The target is a WXG100 family type VII secretion target.

Target sequence: MTDQVPNPYRAAMTANRGDARPISDDLKTDLNAAVQAMDNGAWQSRVADTFYTELTGHKTTLTTAAEGVMTEFDDAIEGQEPMVDRDAWQVRWRNL

Starting minibinder: MEEEEIPEAARELVVEPVSKSFRSSASPYRRLRRQERSSAIRRILSRLRKIVRILRRILRRLRS

Computed backbone of the complex, before any changes:
């Protein structure tokens, strides 16, 4: 079929996934480092103990959310055809 | 957080990594916000907004 073009929506989502992936990975690393610093005694007090409890809960939630971002990108990209007709909505998606 | 000065070591080892994550996470949110035309993008934005909000909350707790 001669009227097919590479799917521009899929390409845009792929690029955005590429930008998000190192940020997602770094988020997990940075939160682990913060928790590890607390484990090693960087800040010791009653106030720090309360913060530590909150931080570890937030780390879990943030890790799940970051993994969810990457899963949503993966699902969206996998749901798209690599090639589409030049008249497909994917070609004009930014104009919708 | 109640009134307490955070030790300098904790500022470098706890506050700075969280601050870095907050700054880094805002960029994909802003980029995708301009492209909010599909349900997939809206779901991703919802998760990114949650990430940014929680990171901001952590930083506000550290600034007491």
């Amino acid at each position: 079929m001669t009227d097919q073009v590479p799917n521009p929506y899929r390409a845009a989502m792929t690029a955005n996934r590429g930008d998000a992936r190192p940020i997602s990975d770094d988020l997990k690393t940075d939160l682990n480092a913060a928790v590890q610093a607390m484990d090693n005694g960087a800040w010791q007090s009653r106030v720090a103990d309360t913060f530590y409890t909150e931080l570890t809960g937030h780390k879990t939630t943030l890790t799940t959310a970051a993994e969810g971002v990457m899963t949503e990108f993966d699902d969206a990209i996998e749901g798209q055809e690599p090639m589409v007709d030049r008249d497909a909505w994917q070609v004009r998606w930014r104009n919708l | 957080m109640e009134e307490e000065e955070i030790p300098e070591a904790a500022r470098e080892l706890v506050v700075e990594p969280v601050s870095k994550s907050f700054r880094s996470s805002a960029s994909p949110y802003r980029r995708l916000r301009r492209q909010e035309r599909s349900s997939a993008i809206r779901r991703i934005l919802s998760r990114l907004r949650k990430i940014v909000r929680i990171l901001r909350r952590i930083l506000r707790r550290l600034r007491s």

All structures and binding outcomes here were computed rather than measured.

## Mutant 1: Ala10 to Ile

Changing Ala10 to Ile, in the first helix, yielded a binder predicted to grip the target far more firmly than the starting design. Alanine had reached only the target's Trp43, whereas isoleucine also met Met38 and Phe51. The larger, branched side chain probably filled a hydrophobic patch that a methyl group had left mostly vacant.

Nearby, binder Ile6 picked up target Phe51, binder Leu13 moved from target Ala37 to Ala33 and Ala34, and binder Val14 drew away from target Met38 and Phe51. This mutant became the incumbent, the design on which further mutations were made.

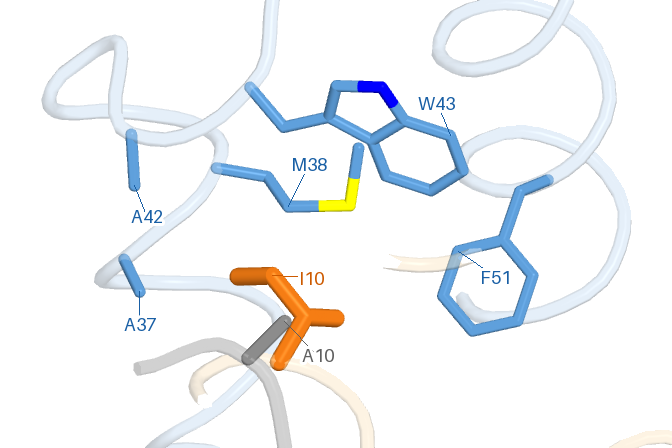
Ala10 to Ile, with the old side chain in gray, the new one in orange, and target residues including Met38, Trp43 and Phe51 in blue. In every panel, a dashed line is a polar contact in that particular model; a bond that most other predictions lack is treated as absent in the text.

## Mutant 2: Glu5 to Arg, Leu13 to Ala, Pro17 to Lys

Put simply, Glu5 to Arg, Leu13 to Ala and Pro17 to Lys made the modelled binder stick less tightly. Position 5, in the N-terminal loop, only grazed target Trp43 either way. In the first helix, Lys17 lay against target Asp30 as proline had, while Ala13 kept target Ala33 but lost Ala34. Reduced hydrophobic cover at position 13 may have contributed, although binder Val14 took up contact with target Leu31 and Ala34, and no mutation was isolated. The incumbent stayed.

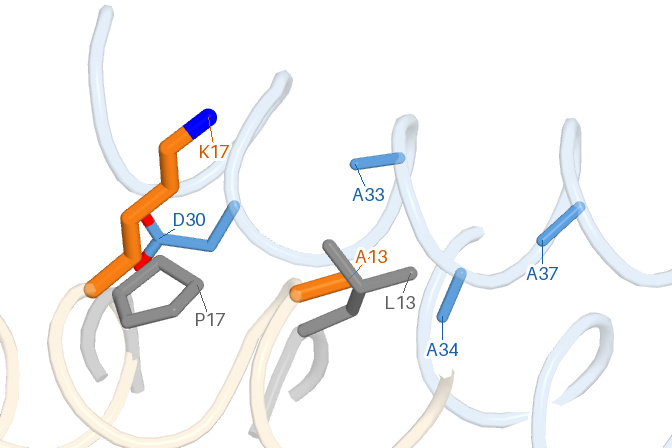
Leu13 to Ala and Pro17 to Lys, with target Asp30, Ala33, Ala34 and Ala37.

## Mutant 3: Val14 to Trp, Arg47 to Thr

Following Val14 to Trp and Arg47 to Thr, the target was predicted to be bound worse than by the incumbent. In the first helix, Val14 had been making only marginal contacts. Tryptophan rested on target Ala34, and binder Ile10 lost target Trp43. In the second helix, Arg47 had run along target Gly68 and Val69 and formed a salt bridge with Glu72, while threonine reached just Ala65 and Val69. Either crowding by the indole or the short reach of threonine could have been responsible, and neither mutation was kept.

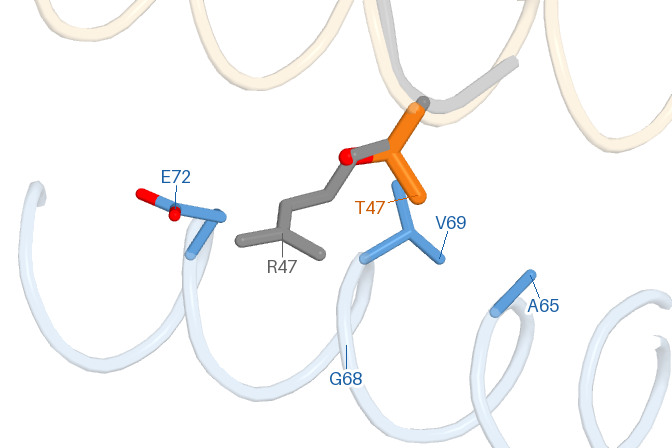
Arg47 to Thr, with target Ala65, Gly68, Val69 and Glu72.

## Mutant 4: Glu4 to Asp

Glu4 to Asp gave a binder expected to hold the target about as firmly as the incumbent. In the N-terminal loop, glutamate had hydrogen-bonded to target Trp43 and Ser45 and leaned on Trp43 and Val47. The shorter aspartate retained only the Ser45 bond and the Val47 contact. Binder Ile10 also lost target Trp43, and binder Ile41 lost target Trp93, apparently at little cost. The incumbent kept its glutamate.

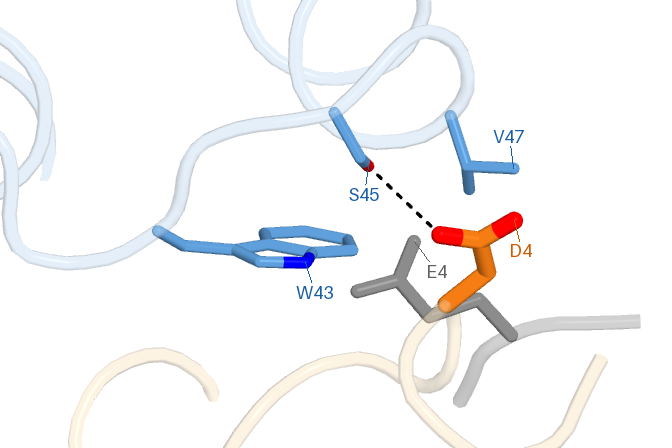
Glu4 to Asp, with target Trp43, Ser45 and Val47.

## Mutant 5: Arg47 to Gln, Leu48 to Met

In short, Arg47 to Gln and Leu48 to Met left the binder sticking much as before in the prediction. Along the second helix, Gln47 stayed against target Gly68 and Val69 but gave up the salt bridge to Glu72. Met48 kept leucine's contact with target Val69 and added Phe73. This suggested that the salt bridge was dispensable, though methionine could have offset its loss. Neither mutation was carried forward.

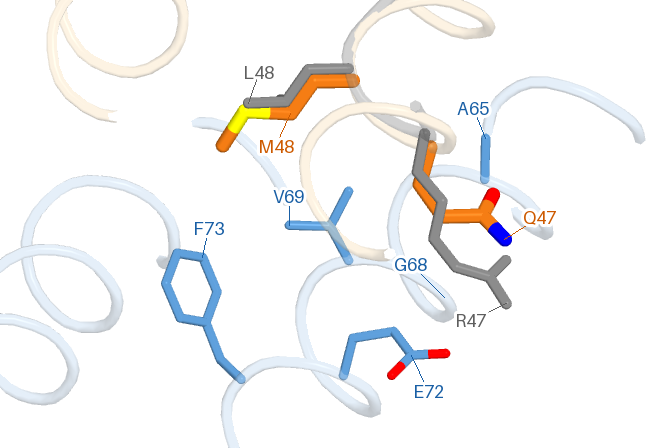
Arg47 to Gln and Leu48 to Met, with target Gly68, Val69, Glu72 and Phe73.

## Mutant 6: Pro7 to Glu, Leu13 to Ala, Ser24 to Arg

After Pro7 to Glu, Leu13 to Ala and Ser24 to Arg, computed binding was far worse than the incumbent's. The mutant could not be placed reliably on the target, so its contacts were unknown. Previously, the binder's loop residue Pro7 had sat against target Trp43, and in the first helix Leu13 had covered target Ala33 and Ala34 while Ser24 met target Ile23. Putting charges beside nonpolar surfaces while trimming a leucine was a plausible cause, but the blame could not be divided. The set was discarded.

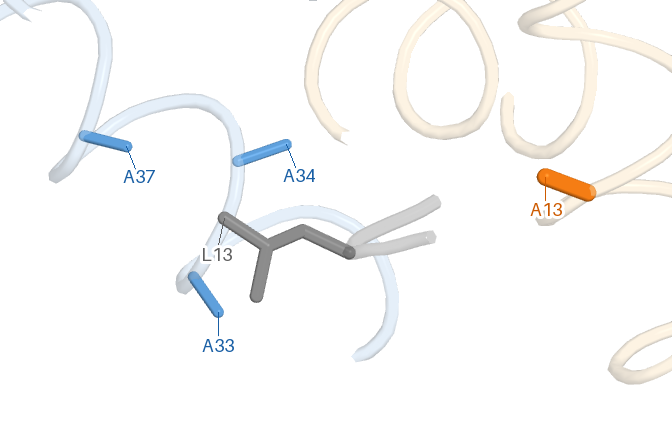
Leu13 to Ala, laid onto the incumbent's pose, with target Ala33, Ala34 and Ala37.

## Mutant 7: Ile58 to Lys

Ile58 to Lys produced a binder predicted to grip far less firmly than the incumbent. Both side chains at this second-helix position touched the target's His58. Further away, binder Ser24 lost target Ile23, and binder Arg43 lay less closely against target Glu72. Those changes hardly explained so large a drop. With target Leu31 and Leu62 nearby, the likelier cost was partly burying a charge where isoleucine had suited the greasy surroundings. Isoleucine stayed.

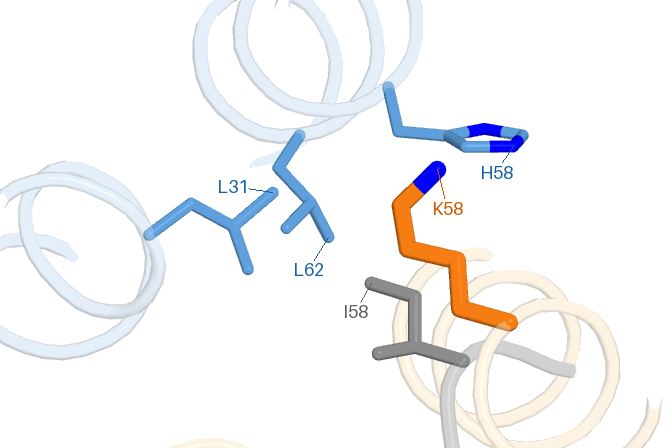
Ile58 to Lys, with target Leu31, His58 and Leu62.

## Mutant 8: Arg47 to Met

Put simply, Arg47 to Met left the modelled binder sticking about as tightly as before. Methionine followed the same stretch of target as arginine, over Gly68, Val69 and Glu72, without the salt bridge, and binder Ile54 gained target His58. As a single mutation, this was cleaner evidence that position 47 needed no positive charge and that a long nonpolar chain could serve equally well. The incumbent was unchanged.

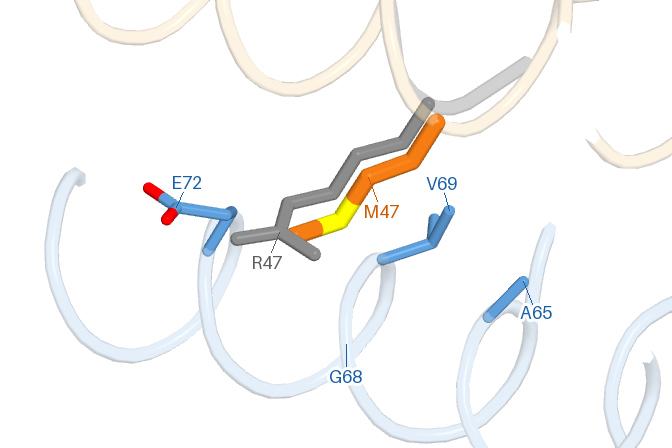
Arg47 to Met, with target Ala65, Gly68, Val69 and Glu72.

## Mutant 9: Glu4 to Asp, Arg37 to Tyr

Following Glu4 to Asp and Arg37 to Tyr, the target was expected to be bound about as well as by the incumbent. This time aspartate preserved glutamate's contacts with target Trp43, Ser45 and Val47. In the loop between the binder's helices, Arg37 had touched target Trp93 and Leu96 and hydrogen-bonded to the Leu96 backbone, whereas tyrosine merely brushed Trp93. That hold on the target's tail seemed to matter little, although a new hydrogen bond from binder Gln35 to target Asn16 may have compensated. Neither mutation was retained.

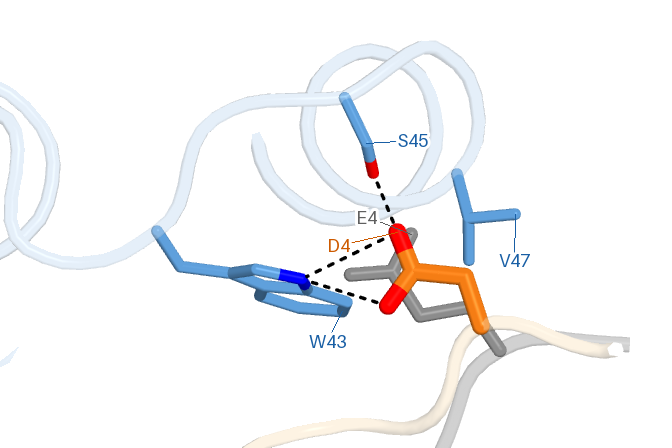
Glu4 to Asp beside the target's Trp43, Ser45 and Val47.

## Mutant 10: Ile6 to Leu, Pro7 to Phe, Ile54 to Gln

Ile6 to Leu, Pro7 to Phe and Ile54 to Gln yielded a binder with a far weaker predicted grip than the incumbent. No trustworthy bound arrangement emerged. In the incumbent, Ile6 and Pro7 had both met target Trp43, with Ile6 also reaching Phe51, and Ile54 in the second helix had lain against target Thr61 and Leu62. Losing proline's rigidity could have unsettled the loop, and glutamine may have been too polar for its site, but neither idea was tested separately. The incumbent stood.

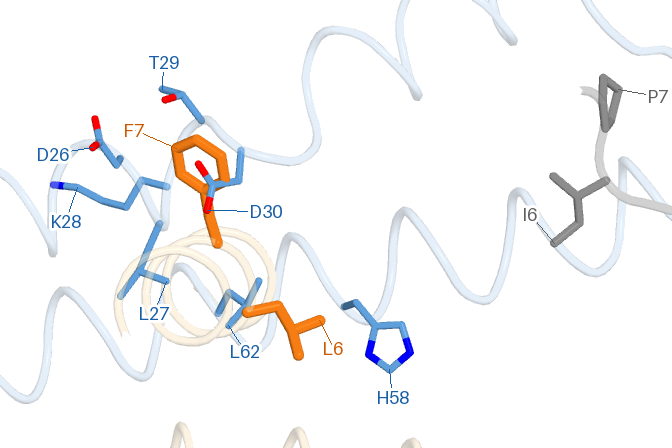
Ile6 to Leu and Pro7 to Phe, laid onto the incumbent's pose, with target residues including Asp26, Leu27, Asp30 and His58.

## Mutant 11: Glu5 to Pro

In plain terms, Glu5 to Pro left the binder predicted to stick just about as before. Either residue only skimmed target Trp43, and the sole addition was a distant contact between binder Gln35 and target Arg94. This loop position probably tolerated losing both charge and flexibility because it contributed so little to the interface. Proline was not adopted.

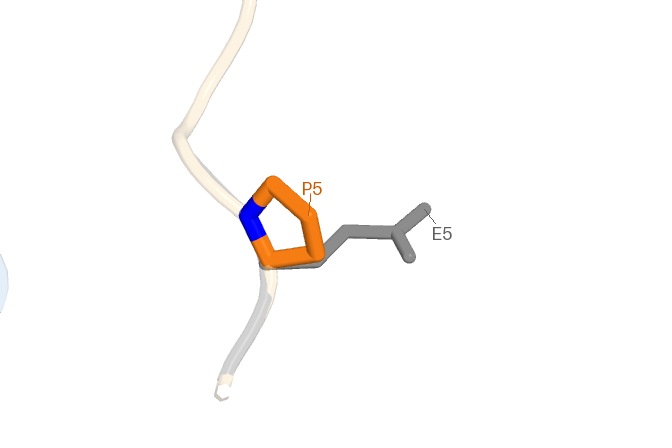
Glu5 to Pro, with no target residue close enough to be drawn.

## Mutant 12: Glu4 to Asp, Lys50 to Arg

With Glu4 to Asp and Lys50 to Arg, the target was computed to be bound about as well as by the incumbent. Asp4 kept the hydrogen bonds to target Trp43 and Ser45 and the contact with Val47, though it no longer nestled against Trp43. In the second helix, arginine was as peripheral to target Thr61 as Lys50 had been. Both swaps preserved charge, consistent with the unchanged outcome, and neither was kept.

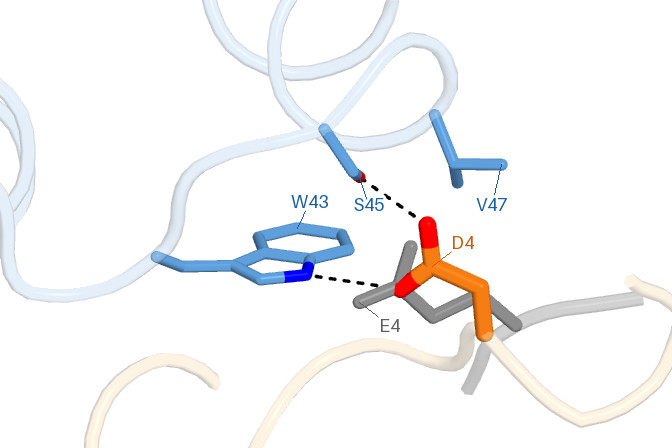
Glu4 to Asp, shown near target Trp43, Ser45 and Val47.

## Mutant 13: Leu62 to Ile

Changing the binder's Leu62 to Ile gave a design predicted to grip about as firmly as the incumbent. Near the end of the second helix, both isomers rested against target Phe51, and no other contacts changed. The aromatic ring apparently accepted either branching pattern in a hydrophobic partner of this size. Leucine remained.

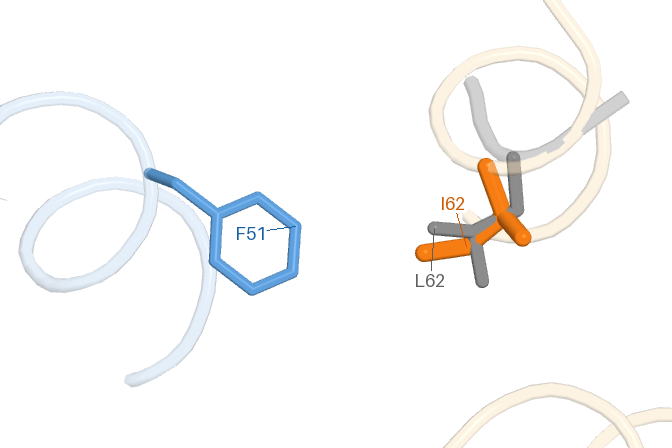
Binder Leu62 to Ile, with target Phe51.

## Mutant 14: Pro17 to Val, Ile44 to Tyr, Ile58 to Gly

Put simply, Pro17 to Val, Ile44 to Tyr and Ile58 to Gly made the modelled binder stick far less tightly. Its placement was too uncertain for contacts to be read. In the incumbent, Pro17 had touched target Asp30, Ile44 had met target Glu72 and Phe73, and Ile58 had met target His58. Glycine removes the side chain and tends to destabilize helices, so damage at position 58 would fit the earlier lysine result. The bulky tyrosine or the valine could also have contributed. All were dropped.

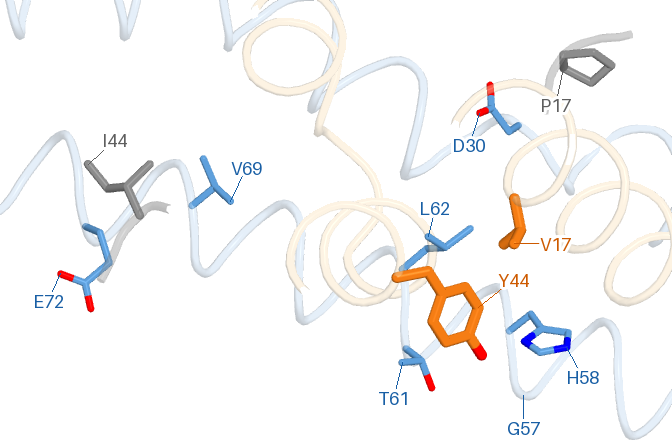
Ile44 to Tyr and Pro17 to Val, laid onto the incumbent's pose, with target residues including Asp30, His58, Val69 and Glu72.

## Mutant 15: Ser21 to Arg, Gln35 to His, Arg47 to Trp

Following Ser21 to Arg, Gln35 to His and Arg47 to Trp, the target was predicted to be bound better than by the incumbent. In the first helix, Ser21 had offered just a hydrogen bond to target Asp30. Arginine formed salt bridges with target Asp26 and Asp30 and lay against Leu27, a good chemical match for an acidic patch beside a hydrophobic residue. At that helix's end, His35 kept glutamine's contact with target Trp93 and added Arg94.

Trp47 gave up target Glu72 and spread across Thr64, Ala65, Gly68 and Val69, where small side chains probably left room for a flat ring. No mutation could be credited alone, and all three passed into the new incumbent.

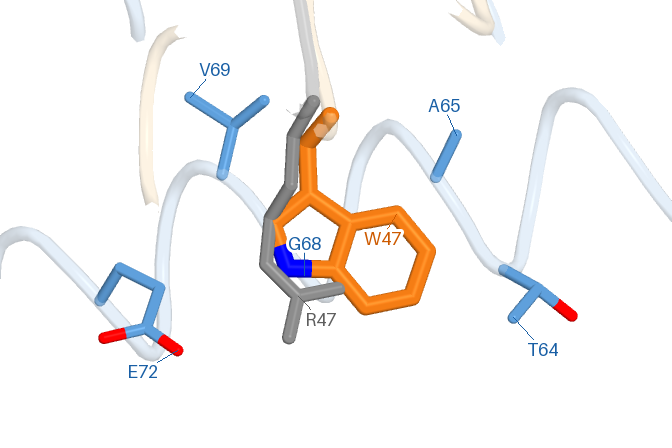
Arg47 to Trp, with target Thr64, Ala65, Gly68, Val69 and Glu72.

## Mutant 16: Pro28 to Leu, Lys50 to Ile

Pro28 to Leu and Lys50 to Ile yielded a binder expected to grip more firmly than the new incumbent. Pro28 had scarcely reached target Ile23, while leucine settled against both Ala20 and Ile23. Replacing a proline within the first helix may also have steadied the backbone. Ile50 stayed at the margin, near target Thr61 and Ala65.

Elsewhere, binder Arg21 gained target Ile23, binder Leu32 gained target Asn16, and binder Ile51 gained target Leu62. The direct contacts pointed toward Leu28, but the mutations were never separated. Both were carried forward.

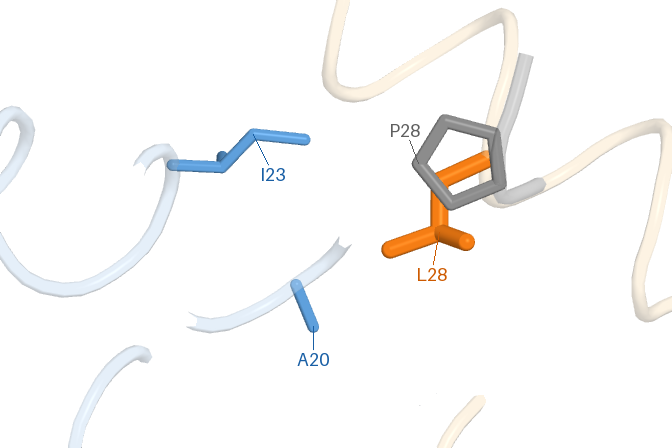
Pro28 to Leu, with target Ala20 and Ile23.

## Mutant 17: Ile10 to Met, Arg21 to Lys

In short, Ile10 to Met and Arg21 to Lys made the binder stick less tightly in the prediction. Met10 kept target Trp43 and gained Ala34 and Met38, but lost Phe51. Lys21 held the salt bridge to target Asp26 while losing Asp30, and binder Leu28 slipped off target Ile23. Flexible methionine may have fitted the aromatic patch less well, or lysine's compact amine may have failed to span the acids as arginine's broad guanidinium had. Neither mutation was kept.

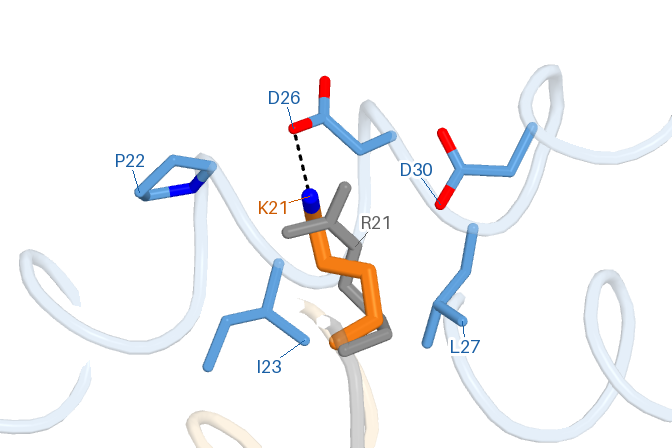
Arg21 to Lys, with target Ile23, Asp26, Leu27 and Asp30.

## What the predictions favored

The best design was mutant 16, predicted to bind far better than the start. It carried Ala10 to Ile, Ser21 to Arg, Pro28 to Leu, Gln35 to His, Arg47 to Trp and Lys50 to Ile, and its interface was modelled with confidence.

Final sequence: MEEEEIPEAIRELVVEPVSKRFRSSASLYRRLRRHERSSAIRRILSWLRIIVRILRRILRRLRS

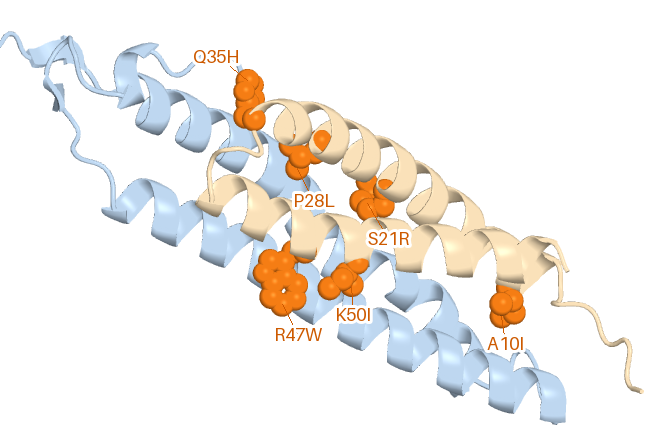
The final complex, with the target in pale blue, the binder in pale orange, and side chains that differ from the start as orange spheres.

The predictions most clearly favored branched hydrophobic residues at binder positions 10 and 58, where single mutations had large effects. Ile10 met target Trp43 and Phe51, with binder Ile6 and Pro7 alongside. Ile58 met target Leu31 and His58, as part of a nonpolar stripe that included binder Ile44, Leu48, Ile51, Ile54, Leu55 and Leu62.

On the less direct evidence of combined mutations, they also favored arginine at binder position 21 for target Asp26 and Asp30, leucine at 28 for target Ala20 and Ile23, and a broad aromatic ring at 47 over target Thr64, Ala65, Gly68 and Val69. Position 47 needed no charge, positions 4 and 62 accepted conservative swaps, and positions 5 and 50 lay at the fringe.

The clearest things to avoid were a residue as small as alanine at binder position 10 and a lysine at 58. Combinations that shortened Leu13, replaced Pro7, or put glutamine or glycine into the nonpolar stripe also fared poorly. Overall, the predictions favored well-fitted hydrophobic cover along the target's helices and around its Trp43, with a long, positively charged side chain reaching its Asp26 and Asp30.